The starting design is an 82-residue helical minibinder that sits against loops, strands and a helix end of its target, a macro domain-containing protein. Every structure and outcome here is a computational prediction, with no binding measurements behind it.

Target sequence: MSEISYVRGDATAPSVKGVKMIAHVCNDLGGWGKGFVLAVSRRWPQPEAAYRAWHRDRAANDFGLGAVQFVQVEPYVWVANMIGQHGMKTGSKGAPVRYEAIGTALGRVADRAAELEASVHLPRIGCGLAGGTWSRVEPLISDRLTRRGIPVTVYDHGDTA

Starting binder: MSAFSRALESGDPERVQRAYIQLLRDRGDTKRADRHQAILDQWGPKASDQFLEVGEDPRYSEVLTEEQKEELARLVERRKAQ

Predicted structure:
């Protein structure tokens, strides 16, 4: 039986053994300039490049809320770019976070992680700049991932010293 | 002594990865075997280097004896200590 594991640390550097998938929330405007995405880019250039191409060619692909792009960054390491926020700022329709889109994307993450037999590693997605609350996000992770037996670790910004 | 155990004694990550793939094929687990083979084909030595820690995952090591799991763990530690 799997439960969400919470640790202090860097979600881009999981220490567990096995195949690993780092999943994080992206906006639907093609922006990649603030927040966790910068930690991803410092580690691997491929997820940002893939996200920009996905957005650039969006007239001919599935880019949009709830969609997920899977990027193999190392032989046994994947990054999942989940489109889970609308815009990058609070506007007339509220905060950028979109809980239904995050739930849909997490279901797709679960399917891929099951195929790869991967553990899933996440920051506090949907919170911070996206303006969401963890009490709204955590149930989605439990329902879509851990109830299916997928090992999940959530990383809090930890002491890096 | 099995082929996997001989590969572990060699200390060569690629031999270990290839022996694991063959062990999966011998058990009829062609899906996993093909996935690992494709990763090796695409990524070369980098895949073999990473495989040793992947192979320690209980989900992946289920086909190994306890002695083989211990030997794999010792190999991983030796390589980290270099």
């Amino acid at each position: 039986m799997s439960e969400i594991s919470y640790v202090r640390g860097d979600a881009t550097a999981p220490s567990v053994k096995g195949v690993k998938m780092i999943a994080h929330v992206c906006n639907d405007l093609g922006g990649w300039g603030k927040g966790f995405v910068l930690a991803v880019s410092r580690r691997w250039p491929q997820p940002e490049a893939a996200y920009r191409a996905w957005h650039r060619d969006r007239a001919a692909n599935d880019f949009g809320l709830g969609a997920v792009q899977f990027v193999q960054v190392e032989p046994y390491v994947w990054v999942a770019n989940m489109i889970g926020q609308h815009g990058m700022k609070t506007g007339s329709k509220g905060a950028p976070v979109r809980y239904e889109a995050i739930g849909t994307a997490l279901g797709r993450v679960a399917d891929r992680a099951a195929e790869l037999e991967a553990s899933v590693h996440l920051p506090r997605i949907g919170c911070g700049l996206a303006g969401g609350t963890w009490s709204r996000v955590e149930p989605l992770i439990s329902d879509r991932l851990t109830r299916r037996g997928i090992p999940v670790t959530v990383y809090d910004h930890g002491d890096t010293a | 002594m099995s082929a996997f155990s001989r590969a572990l004694e060699s200390g060569d990550p690629e031999r270990v990865q290839r022996a694991y793939i063959q062990l999966l094929r011998d058990r009829g687990d062609t899906k996993r075997a093909d996935r690992h083979q494709a990763i090796l084909d695409q990524w070369g030595p980098k895949a073999s280097d990473q495989f040793l820690e992947v192979g320690e995952d209980p989900r992946y090591s289920e086909v190994l004896t306890e002695e083989q799991k211990e030997e794999l763990a010792r190999l991983v530690e030796r390589r980290k200590a270099q």

Binder helices 3 and 4 surround the target's loop residues Pro75 and Tyr76. To one side, binder Arg32 and Arg35 form salt bridges with target Glu117. Elsewhere, binder Glu56 pairs with target Lys17. Each mutant carries substitutions in the binder and is compared with the incumbent, the best design so far.

## Mutant 1: position 46

Problem: How does p.Lys46Ala change binding?

Solution: It leaves predicted binding about as is, and the incumbent stays. Lys46 rests against target Pro75, which alanine only grazes, and binder Gln50 also loses touch with that proline. The long lysine side chain seems to contribute little.

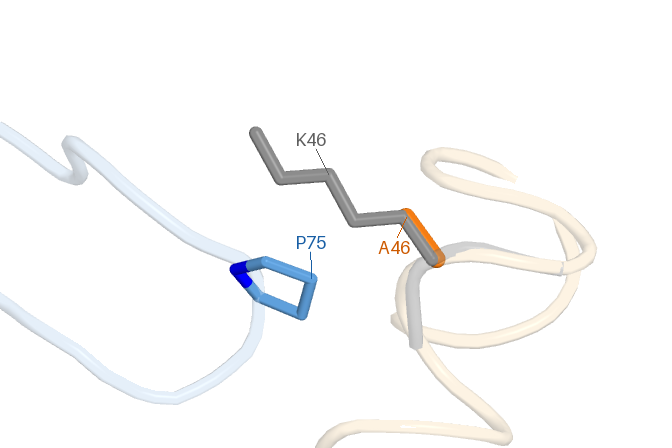
The p.Lys46Ala substitution beside target Pro75, with the old side chain gray, the new one orange and the target blue. In every panel, a dashed line is a polar contact in that particular model; some don't hold up in repeat predictions, and the text doesn't count them.

## Mutant 2: positions 17 and 35

Problem: Does p.Gln17Tyr/p.Arg35Tyr impair binding?

Solution: Yes, predicted binding is severely impaired. In the incumbent, Gln17 hydrogen-bonds to target Tyr76, while Arg35 lies against target Leu116 and pairs with Glu117. The mutant cannot be placed reliably, so its contacts offer no explanation.

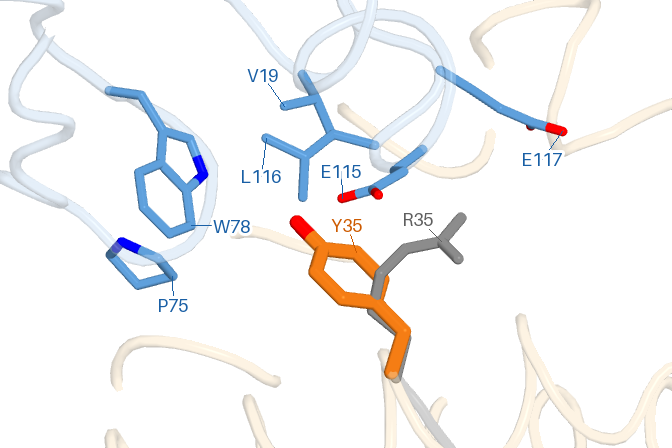
The p.Arg35Tyr site with target Val19, Pro75, Trp78 and Glu115 to Glu117.

## Mutant 3: positions 53 and 60

Problem: Does p.Glu53Asp/p.Tyr60Asn affect binding?

Solution: It seems to: predicted binding improves, and this becomes the incumbent. Glu53 only skims target Lys17 and Gly18. The shorter Asp53 nestles against Lys17, hydrogen-bonds to the Gly18 backbone and forms a salt bridge with target Lys20. Binder Val54 also gains contact with target Val19.

Asn60 gives up tyrosine's packing against target Val19 and Glu117 and its hydrogen bond to the Leu116 backbone. The gains around Asp53 may outweigh this, though neither substitution is tested alone.

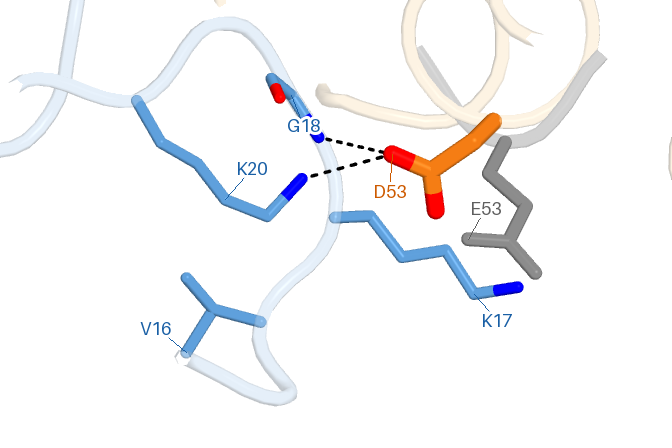
The p.Glu53Asp site with target Val16, Lys17, Gly18 and Lys20.

## Mutant 4: positions 32 and 43

Problem: What's the verdict on p.Arg32Tyr/p.Trp43Tyr?

Solution: Unfavourable, with much weaker predicted binding. Tyr32 replaces a salt bridge to target Glu117 with a hydrogen bond. Tyr43 hydrogen-bonds to target Gln72 and keeps most of tryptophan's packing, but misses Val73. The new hydrogen bonds apparently cannot repay the combined loss of charge and ring surface.

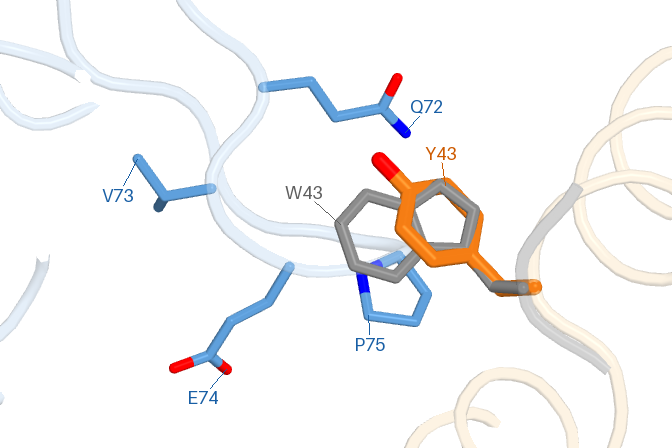
The p.Trp43Tyr site with target Gln72 to Pro75.

## Mutant 5: position 50

Problem: Briefly, what does p.Gln50Glu do to binding?

Solution: It erodes predicted binding. Glutamate keeps the contact with target Pro75 and the hydrogen bond to the Tyr76 backbone. But where glutamine's amide can donate a hydrogen bond to target Glu74, two negative charges now meet, and they probably repel.

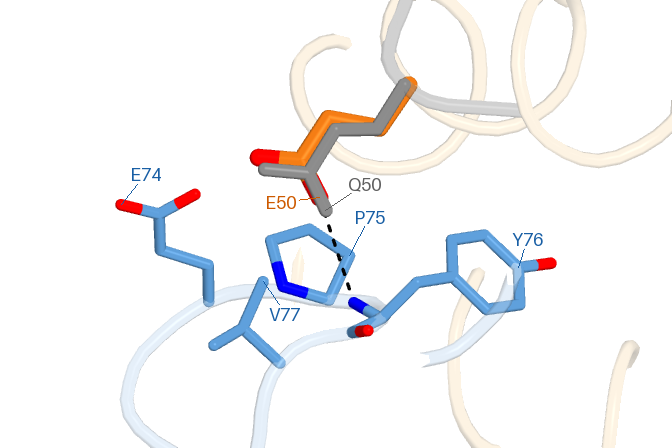
The p.Gln50Glu site with target Glu74 to Val77.

## Mutant 6: positions 32 and 36

Problem: Is binding impaired by p.Arg32Ile/p.His36Asn?

Solution: Yes, modelled binding is weaker. Ile32 cannot form the salt bridge to target Glu117. Asn36 still hydrogen-bonds to target Tyr76 but lacks the packing of histidine's ring. Binder Asp53 also loses its hold on target Lys17, Gly18 and Lys20, so the cost may be spread across the interface.

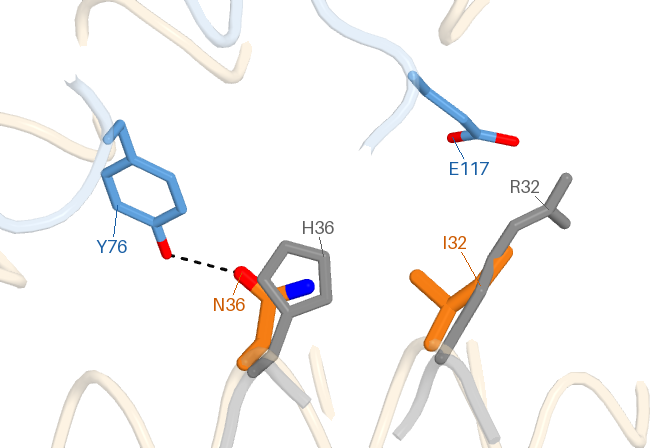
The p.Arg32Ile/p.His36Asn sites with target Tyr76 and Glu117.

## Mutant 7: positions 35 and 39

Problem: Does p.Arg35Tyr/p.Ile39His make a difference to binding?

Solution: It seems to: predicted binding weakens sharply. The substitutions remove a charge that pairs with target Glu117 and a hydrophobic side chain covering target Pro75 and Tyr76. No trustworthy arrangement emerges to show new contacts. Mutant 2 also carries p.Arg35Tyr, which casts suspicion on it without isolating it.

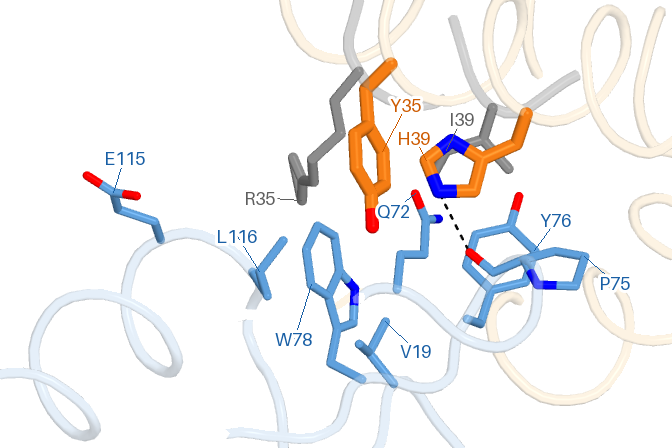
The p.Arg35Tyr/p.Ile39His sites with target residues including Pro75, Tyr76 and Leu116.

## Mutant 8: positions 46 and 50

Problem: How does p.Lys46Gly/p.Gln50Val fare?

Solution: Unfavourably, with far weaker computed binding. Gly46 lets go of target Pro75, and glycine may loosen the helix. Val50 touches target Tyr76 but cannot make glutamine's hydrogen bonds to Glu74 and the Tyr76 backbone. Binder Phe51 loses that tyrosine too. Alanine is tolerated at position 46, so the missing lysine alone is an unlikely cause.

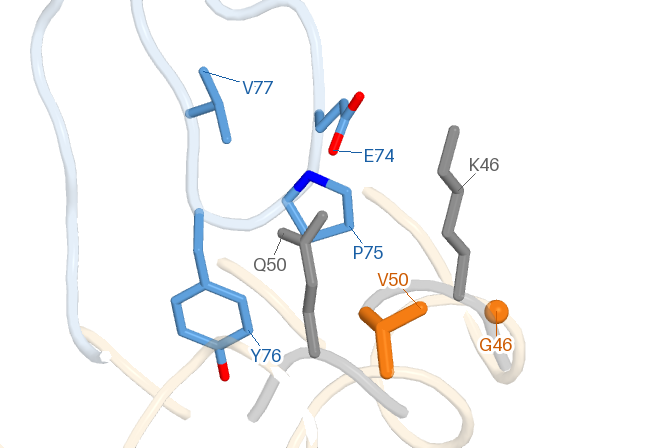
The p.Lys46Gly/p.Gln50Val sites with target Glu74 to Val77.

## Mutant 9: positions 43 and 47

Problem: How does p.Trp43Val/p.Ala47Leu alter binding?

Solution: It greatly erodes predicted binding. Trp43 spans target Gln72 to Pro75, and Ala47 sits against that proline. Valine may cover too little and leucine may crowd the loop, but the mutant's placement is too uncertain to tell.

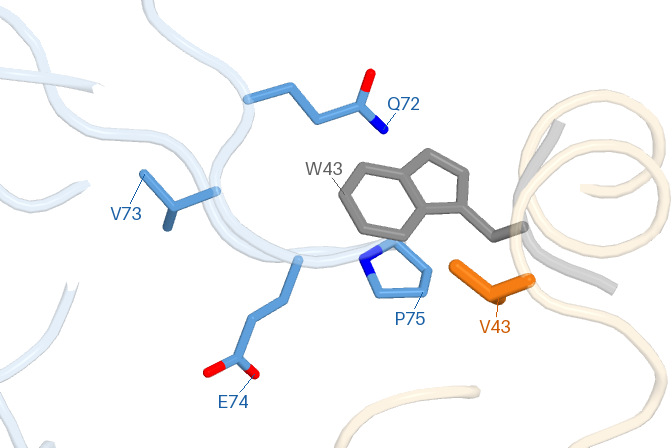
The p.Trp43Val site with target Gln72 to Pro75, the mutant overlaid on the earlier design's pose.

## Mutant 10: positions 31 and 53

Problem: Does p.Lys31Arg/p.Asp53Tyr impair binding?

Solution: Yes, predicted binding falls steeply. Lys31 has no stable target contact, and Arg31 merely brushes target Glu115. Tyr53 hardly reaches target Lys17 and loses the Gly18 hydrogen bond and Lys20 salt bridge. Binder Val54 and Arg59 lose packing as well. As in mutant 3, a small acid appears to suit this lysine-flanked loop.

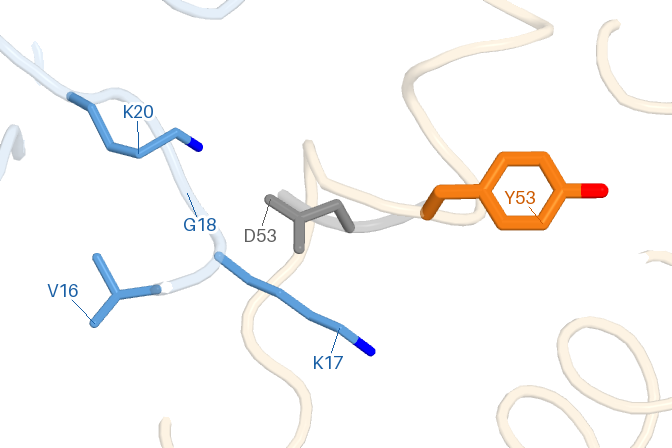
The p.Asp53Tyr site with target Val16, Lys17, Gly18 and Lys20.

## Mutant 11: positions 35 and 59

Problem: Is binding affected by p.Arg35Leu/p.Arg59Lys?

Solution: Apparently so: modelled binding weakens. Leu35 keeps contact with target Leu116 but drops the Glu117 salt bridge. Lys59 retains its charge yet loses arginine's hydrogen bond to the target Glu117 backbone and its contact with Pro151. Binder Asp53 also loses its pairing with target Lys20, so several losses may contribute.

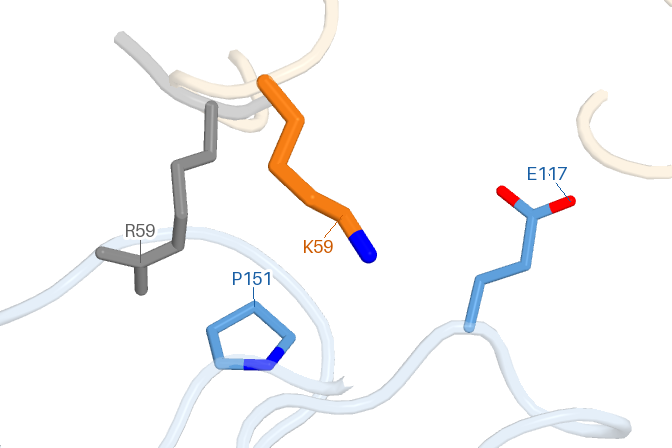
The p.Arg59Lys site with target Glu117 and Pro151, the old binder overlaid on the new pose.

## Mutant 12: position 50

Problem: What's the verdict on p.Gln50Tyr?

Solution: Unfavourable: predicted binding is much weaker. The ring lies across target Glu74, Pro75 and Tyr76, but glutamine's hydrogen bonds are gone, and binder Lys46 and Glu56 lose packing. This single substitution suggests that bulk cannot replace well-placed polar groups here.

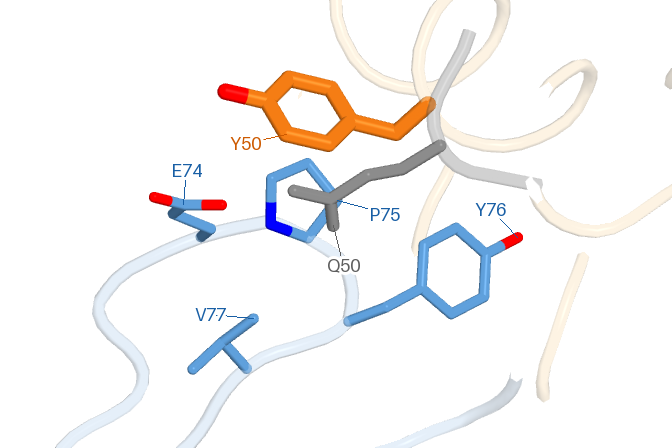
The p.Gln50Tyr site with target Glu74 to Val77.

## Mutant 13: position 56

Problem: How does p.Glu56Gln change binding?

Solution: It boosts predicted binding and joins Asp53 and Asn60 in the new incumbent. Gln56 stays against target Lys17, trading a salt bridge for a hydrogen bond. That trade does not explain the gain. One possibility is less repulsion from the binder's nearby Asp53 and Asp57.

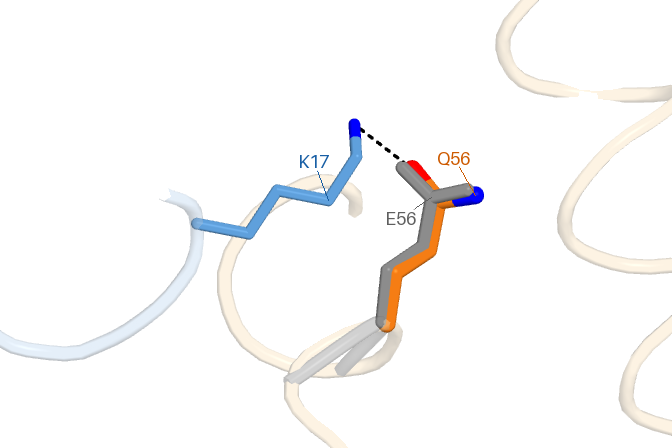
The p.Glu56Gln site with target Lys17.

## Mutant 14: positions 43 and 50

Problem: Is binding impaired by p.Trp43Phe/p.Gln50Glu?

Solution: Yes, computed binding declines. Phe43 preserves tryptophan's contacts with target Gln72, Glu74 and Pro75, while Glu50 again brings a negative charge to Glu74. Binder Arg59 loses its hold on target Glu117 and Pro151. Since p.Gln50Glu is unfavourable by itself in mutant 5, phenylalanine's effect remains unclear.

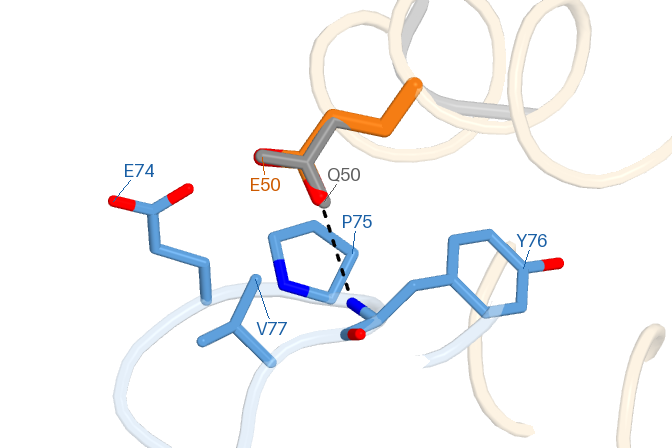
The p.Gln50Glu site with target Glu74 to Val77.

## Mutant 15: positions 17 and 55

Problem: Does p.Gln17His/p.Gly55Val affect binding?

Solution: It seems to: predicted binding improves, and both substitutions are kept. His17 retains the hydrogen bond to target Tyr76 and adds ring packing. Val55, like glycine, has no lasting target contact, but may steady helix 4. Either could help, even as binder Gln50 loses contact with target Pro75 and binder Gln56 loses its hydrogen bond to target Lys17.

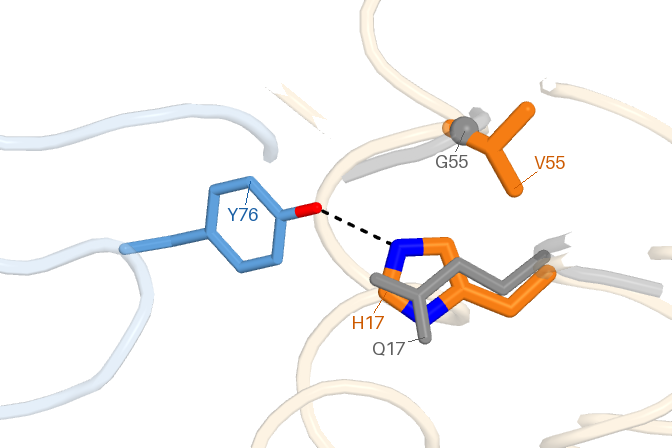
The p.Gln17His/p.Gly55Val sites with target Tyr76.

## The resulting design

Mutant 15 is the best design overall, carrying p.Gln17His/p.Glu53Asp/p.Gly55Val/p.Glu56Gln/p.Tyr60Asn. It is predicted to bind far better than the start, with a confidently modelled interface.

Final binder: MSAFSRALESGDPERVHRAYIQLLRDRGDTKRADRHQAILDQWGPKASDQFLDVVQDPRNSEVLTEEQKEELARLVERRKAQ

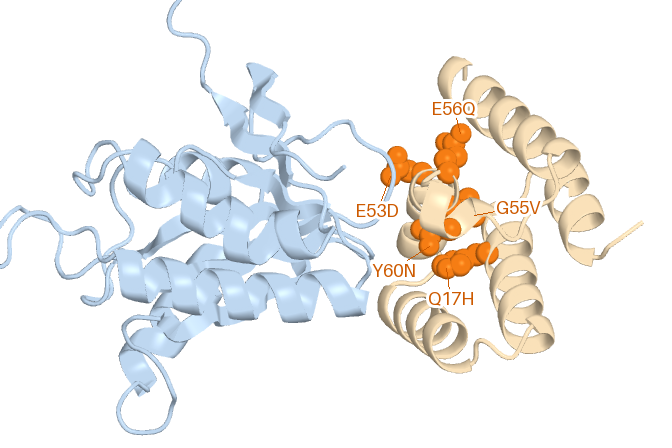
The final complex, with the target pale blue, the binder pale orange and side chains that differ from the start as orange spheres.

## What this target wants

Around target Pro75 and Tyr76, the predictions favour close packing from binder Trp43, Ile39, Ala47 and Phe51, with histidines at 17 and 36 that both touch and hydrogen-bond to the tyrosine. The clearest preference is at binder position 50, where glutamine's neutral amide bonds to target Glu74 and the Tyr76 backbone.

On the flanks, they favour binder arginines at 32, 35 and 59 around target Glu117, a short acid at 53 facing target Lys17 and Lys20, and neutral glutamine over glutamate at 56.

They argue against an acid or a bulky ring at binder position 50. More tentatively, since the evidence comes from paired substitutions, they disfavour replacing those arginines, shrinking Trp43, or putting tyrosine at 53.